# Tuning a minibinder against thioredoxin

The target was thioredoxin from Rikenellaceae.

Target sequence: MTMTDFDKIIWRDALTFVDFFATWCGPCRMMMPAIDKFRERMNGRVDVYKADIDDPSMREIIRRYNIMSVPTLMFFCRGEVLWRESGRVGYEHLINVLNELEKREQVMQP

Starting minibinder: NEEREELFNDQKEAIEHLARRGADPEEVKSLMLELERAYEEGGSAEEFEKIKQRIFRVILENQ

Computed backbone of the complex, before any changes:
């Protein structure tokens, strides 16, 4: 994923979820089933992407968002960071976050 | 306990990745010693977080 591609996905008028991960990261691997389930169940409500921090094209993104550990999880909409959390999370936690963000975005939309 | 052992093993894997990429052996050794001390001396969650962030930063510097 290039910096140009990353900007395109986070600037959309839709909720975008990004999982910053690495292949050497045990917690990242343990979280994969929850992320896969989230993507499948939330198809059409949120776009889910995975960003490998070892990809050289990710260097500027890592610096821009001050990614200091993996996994790091973020929700974006219209270029803004709506939520971020570091460390492993479960499917139910992601659903709760998504539900709260959807309520907030509906109220804040012009 | 089990959480502490898991945290240790996760960071050990990160340091081993750094070593396989050819990072400075003295730096790898220093990171491993720091991790081992935190684990053996009953380091707090905050101490583990600081070591984790240092290891991550070194990995990024060696990309």

Every structure here was computed, and every effect came from comparing modelled interfaces rather than from measurement.

## 1. Asp10 and Phe56

With leucine in place of the binder's Asp10 and proline in place of its Phe56, predicted binding was far weaker. Asp10, on helix 1, had rested against the target's Pro27, while Phe56, on helix 3, had nestled among target residues Trp24, Ile53, Ile67, Met68, Ser69 and Val70. The mutant could not be placed reliably on the target. Proline removed the aromatic ring and may have disrupted the helix, although the two substitutions were not separated. The starting design remained the incumbent, the best so far and the parent of the next mutant.

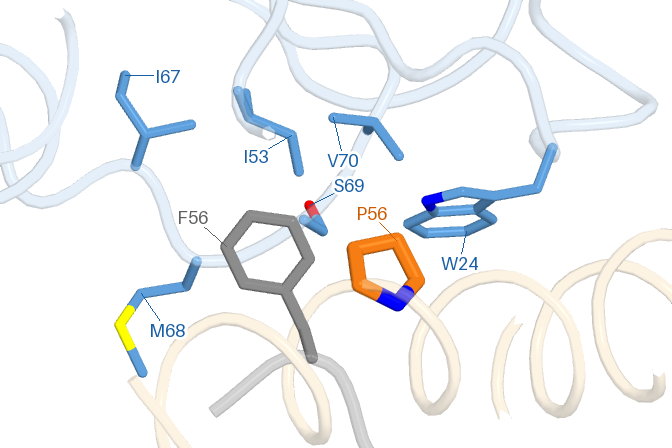
Proline (orange) in place of Phe56 (gray), with target residues in blue, including Trp24, Ile53, Met68 and Val70. Dashes in these pictures mark polar contacts in a single prediction; the description keeps to bonds found in a majority of the models.

## 2. Phe56 and Ile59

Isoleucine in place of Phe56, together with tyrosine in place of Ile59, was computed to be highly unfavorable. Both original helix 3 residues had touched the target's Trp24, and no dependable complex emerged without them. Branched isoleucine may have been a poor stand-in for a flat ring, or tyrosine too bulky at position 59. Neither was kept.

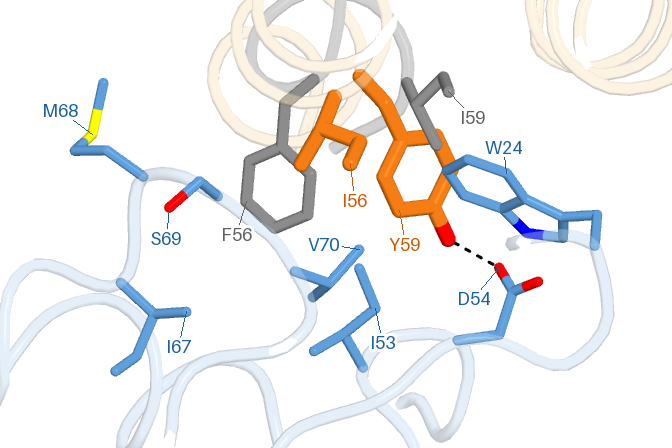
Isoleucine in place of Phe56 and tyrosine in place of Ile59, with target residues including Trp24, Ile53 and Asp54.

## 3. Glu6 and Ile59

Arginine in place of Glu6 and valine in place of Ile59 left predicted binding essentially unchanged. On helix 1, Glu6 had only grazed the target's Met30, whereas arginine lay against it. Valine, one carbon smaller than isoleucine, still reached the target's Trp24, suggesting that position 59 could accept a slightly smaller hydrophobic group. The incumbent stayed.

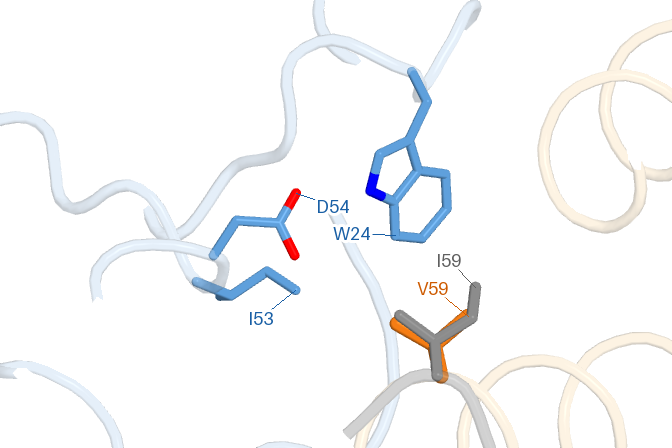
Valine in place of Ile59, with the target's Trp24, Ile53 and Asp54.

## 4. Glu13 and Gln63

This mutant carried leucine in place of Glu13 and methionine in place of Gln63, and its predicted binding was greatly reduced. Glu13, on helix 1, had touched the target's Trp24 and formed a salt bridge with its Arg29. Gln63, the binder's last residue, had hydrogen-bonded to the backbone of target Ile53 and, through its own backbone, to target Arg59. The new complex was too uncertain to interpret, but losing polar side-chain contacts at both sites was a plausible cause. The mutant was dropped.

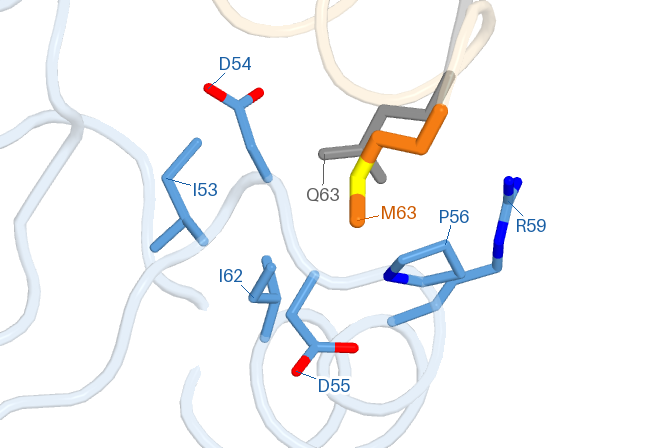
Methionine in place of Gln63, with target residues including Ile53, Asp54 and Arg59.

## 5. Glu13 and Arg21

Lysine in place of Glu13 and methionine in place of Arg21 were together predicted to be deleterious. Lysine put a positive charge beside the target's Arg29, where glutamate had supplied a negative one. Farther along helix 1, methionine gave up Arg21's salt bridge to target Asp54 and found no lasting partner. The binder's Phe56 also lost touch with target Trp24. Poorer charge matching probably contributed, and the incumbent stood.

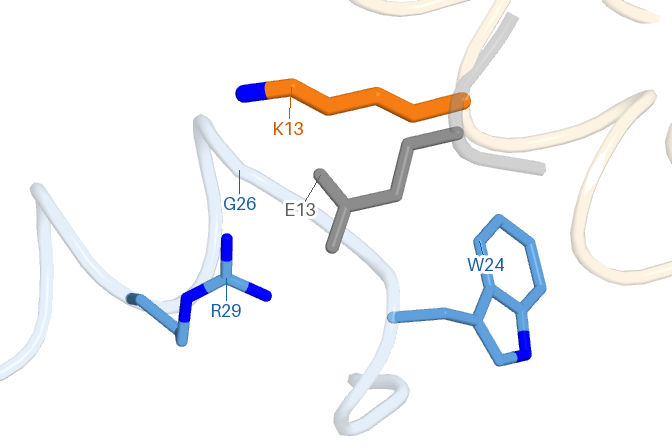
Lysine in place of Glu13, with the target's Trp24, Gly26 and Arg29.

## 6. Phe56 and Ile59

Tyrosine in place of Phe56, paired with valine in place of Ile59, made predicted binding much weaker. No trustworthy arrangement of the two proteins was found. Because the same valine had been tolerated in mutant 3, suspicion fell on tyrosine. Its only addition is a hydroxyl, which may have lacked room or a hydrogen-bond partner in the largely nonpolar site beside the target's Trp24. The pair was discarded.

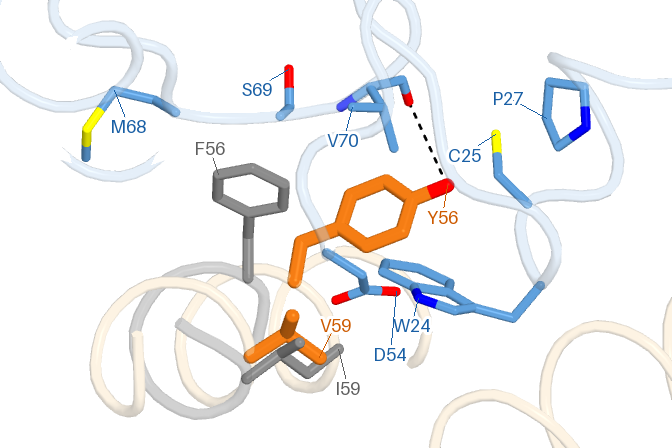
Tyrosine in place of Phe56 and valine in place of Ile59, with target residues including Trp24, Met68 and Val70.

## 7. Phe56 and Ile59

With leucine in place of Phe56 and glutamine in place of Ile59, predicted binding was sharply reduced. The binder's position on the target again became uncertain. Leucine is hydrophobic but lacks phenylalanine's broad face, and glutamine brought a polar amide to where isoleucine had met the target's Trp24. Either could have loosened the hydrophobic center of the interface, and neither was carried forward.

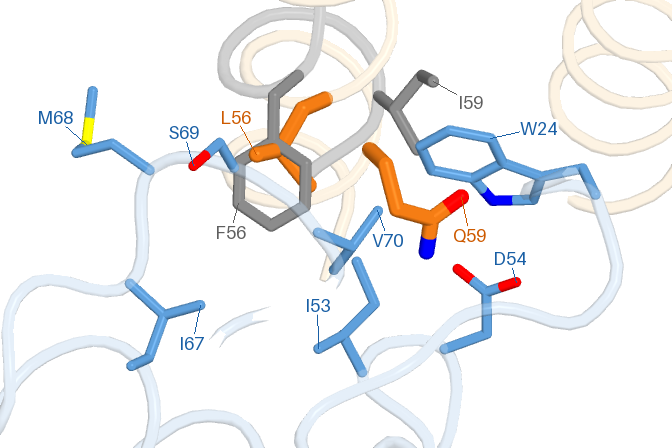
Leucine in place of Phe56 and glutamine in place of Ile59, with target residues including Trp24, Ile53 and Ile67.

## 8. Glu6 and Gln53

The combination of lysine in place of Glu6 and methionine in place of Gln53 was computed to be unfavorable. Two glancing contacts became fuller ones: lysine lay against the target's Met30, and methionine, on helix 3, against its Met68. However, lysine also came near the positive charge of target Arg88. Repulsion may have outweighed the added packing, but arginine at position 6 had been tolerated in mutant 3, so charge alone was an incomplete explanation. The incumbent was retained.

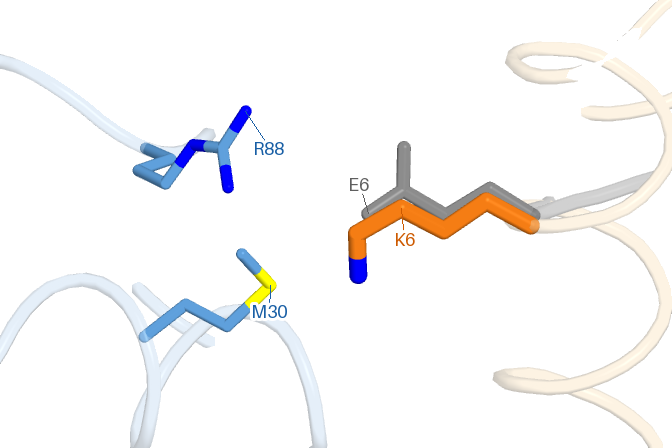
Lysine in place of Glu6, with the target's Met30 and Arg88.

## 9. Arg4 and His17

With threonine in place of Arg4 and tyrosine in place of His17, predicted binding was improved. Position 4 had no consistent contact with the target before or after. His17, also on helix 1, had leaned on the target's Trp24 and hydrogen-bonded to it. Tyrosine kept the packing but hydrogen-bonded to target Asp54 instead. Meanwhile, the binder's Arg21 lost its salt bridge to that aspartate, and its Lys52 gained contact with target Ser69.

Tyrosine's longer reach, linking an aromatic neighbor to an acidic one, was the likelier source of the gain, though it was not tested alone. This mutant became the incumbent, with both substitutions.

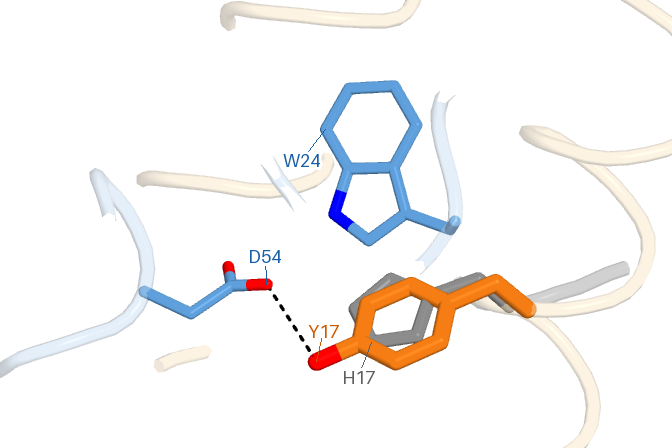
Tyrosine in place of His17, with the target's Trp24 and Asp54.

## 10. Tyr17 and Ala45

Histidine in place of Tyr17 and serine in place of Ala45 gave weaker predicted binding. Histidine still touched the target's Trp24 but made no hydrogen bond to its Asp54, which paired with the binder's Arg21 again. Position 45, on helix 3, did not engage the target in either form. The reversal strengthened the case for tyrosine, although serine could have carried a cost of its own. The incumbent kept Tyr17 and Ala45.

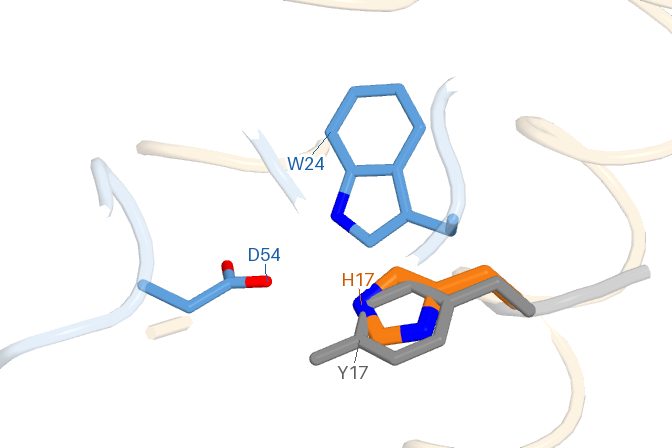
Histidine in place of Tyr17, with the target's Trp24 and Asp54.

## 11. Gly43 and Ala45

Alanine in place of Gly43 and isoleucine in place of Ala45 were predicted to be neutral as a pair. These positions, in a loop and on the adjoining helix 3, had no persistent target partners before or after, which fit the lack of effect. Neither substitution was adopted.

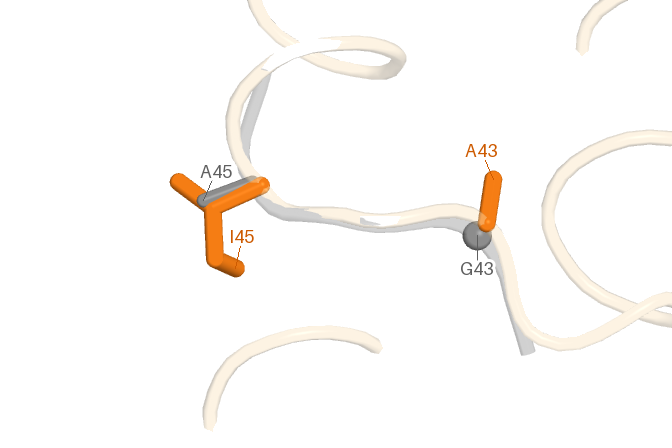
Alanine in place of Gly43 and isoleucine in place of Ala45, with no target residue near enough to show.

## 12. Glu13 and Phe56

Serine in place of Glu13, combined with tryptophan in place of Phe56, greatly reduced predicted binding. The mutant yielded no credible bound structure. Short, uncharged serine could not reproduce the salt bridge to the target's Arg29, and tryptophan's double ring may have overfilled the site that held phenylalanine. The incumbent was unchanged.

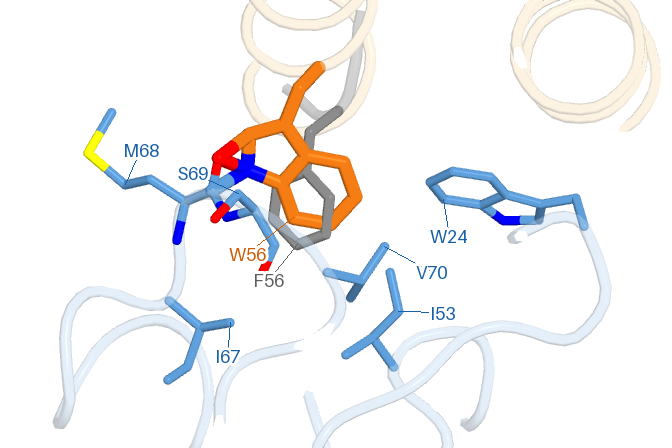
Tryptophan in place of Phe56, with target residues including Trp24, Ile53, Met68 and Val70.

## 13. Ala14 and Lys52

The next mutant had leucine in place of Ala14 and arginine in place of Lys52, a pairing predicted to be severely deleterious. Ala14, on helix 1, had set its methyl group against the target's Trp24, while Lys52, on helix 3, had rested on target Ser69. The new contacts could not be established with confidence. Leucine may have been too large for the gap beside the tryptophan, but arginine could also have contributed. Both were set aside.

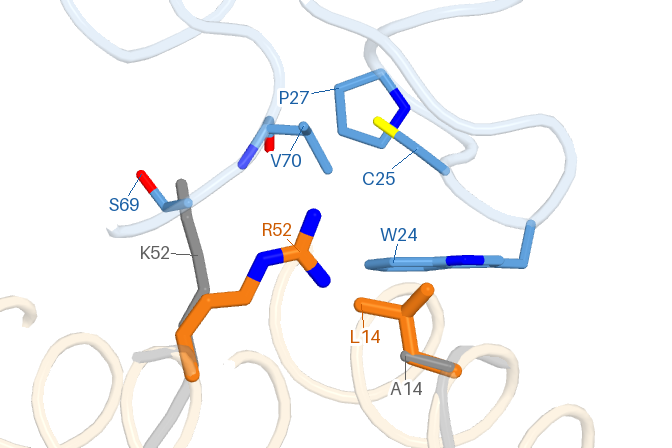
Arginine in place of Lys52 and leucine in place of Ala14, overlaid on the earlier design's pose, with target residues including Trp24, Pro27 and Ser69.

## 14. Asp10 and Gln63

With tryptophan in place of Asp10 and aspartate in place of Gln63, predicted binding was far weaker. In the incumbent, Asp10 touched the target's Pro27, and Gln63 hydrogen-bonded to target Asp54, Arg59 and the Ile53 backbone. The mutant had no well-defined placement. Tryptophan might have crowded the proline, while aspartate lacked glutamine's hydrogen-bond donor and might have repelled target Asp54. The incumbent held.

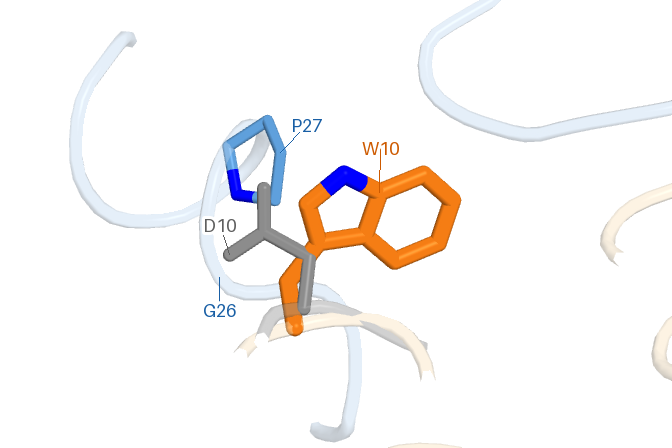
Tryptophan in place of Asp10, overlaid on the earlier design's pose, with the target's Gly26 and Pro27.

## 15. Gln11 and Leu33

Glutamate in place of both Gln11 and Leu33 made predicted binding stronger. Neither position, on helices 1 and 2 respectively, maintained contact with the target before or after, so the contacts did not explain the gain. This mutant became the incumbent, and both glutamates were carried forward.

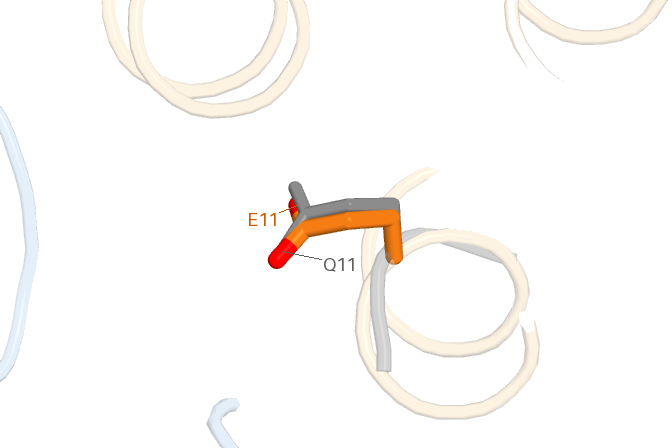
Glutamate in place of Gln11, with no target residue close enough to appear.

## 16. Glu6 and Ala14

Aspartate in place of Glu6, along with glutamine in place of Ala14, was computed to be strongly unfavorable. Glu6 had no regular target partner in the incumbent, and aspartate only brushed the target's Arg88. Glutamine still met target Trp24, but contacts changed along helix 3: the binder's Glu49 gained a hydrogen bond to target Ser69, and its Leu60 lost contact with target Ile62. A larger residue at position 14 may have nudged the binder out of its fit, a reading consistent with mutant 13. Neither substitution was kept.

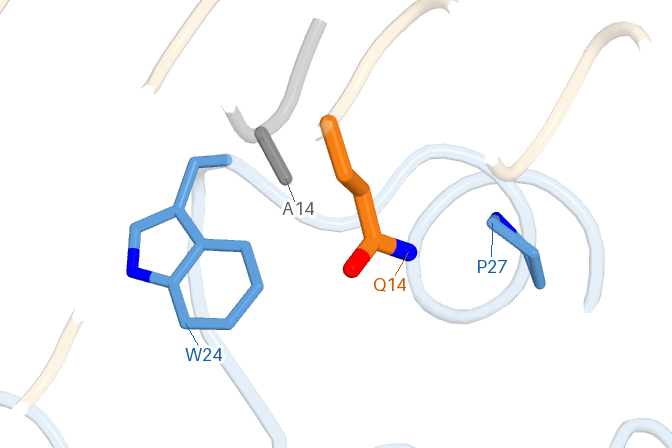
Glutamine in place of Ala14, with the target's Trp24 and Pro27.

## 17. Glu5 and Val58

With arginine in place of Glu5 and alanine in place of Val58, predicted binding was about the same. The old and new side chains, on helices 1 and 3, all lacked sustained contact with the target, and the incumbent stayed.

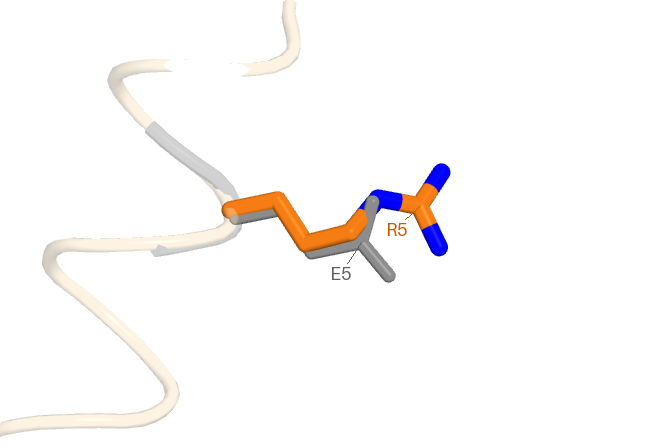
Arginine in place of Glu5, with no target residue near enough to draw.

## What this target wants from a binder

The best design overall was mutant 15, whose predicted binding was far stronger than that of the starting design. It carried threonine in place of Arg4, tyrosine in place of His17, and glutamate in place of Gln11 and Leu33.

Final sequence: NEETEELFNDEKEAIEYLARRGADPEEVKSLMEELERAYEEGGSAEEFEKIKQRIFRVILENQ

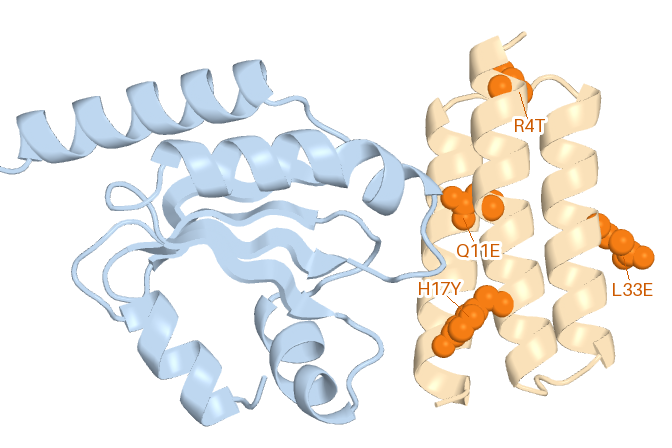
The whole final complex, with the target in pale blue, the binder in pale orange and the side chains that differ from the start as orange spheres.

The final interface was modelled with confidence, and it centered on the target's Trp24, which the binder surrounded with Ala14, Tyr17, Phe56 and Ile59. The predictions favored phenylalanine at 56, where it also met target Ile53 and the stretch from Ile67 to Val70. They also favored a very small side chain at 14, an aliphatic one such as isoleucine or valine at 59, and a tyrosine at 17 that could reach target Asp54.

Around that center, the favored design placed an acid, Glu13, opposite the target's Arg29, and an amide, Gln63, within hydrogen-bonding reach of target Asp54 and Arg59. The binder's Asp10, Gln53 and Leu60 rested on target Pro27, Met68 and Ile62, respectively. Its Lys52 lay against target Ser69 and hydrogen-bonded to the backbone of target Val70.

The predictions argued against replacing the binder's Phe56, even with another aromatic residue, enlarging Ala14, or removing the acid at 13. Mutants that altered Asp10 or Gln63 also fared badly. Because substitutions always came in pairs, these preferences were inferences about each position, best supported where several different mutants agreed, as they did at Phe56.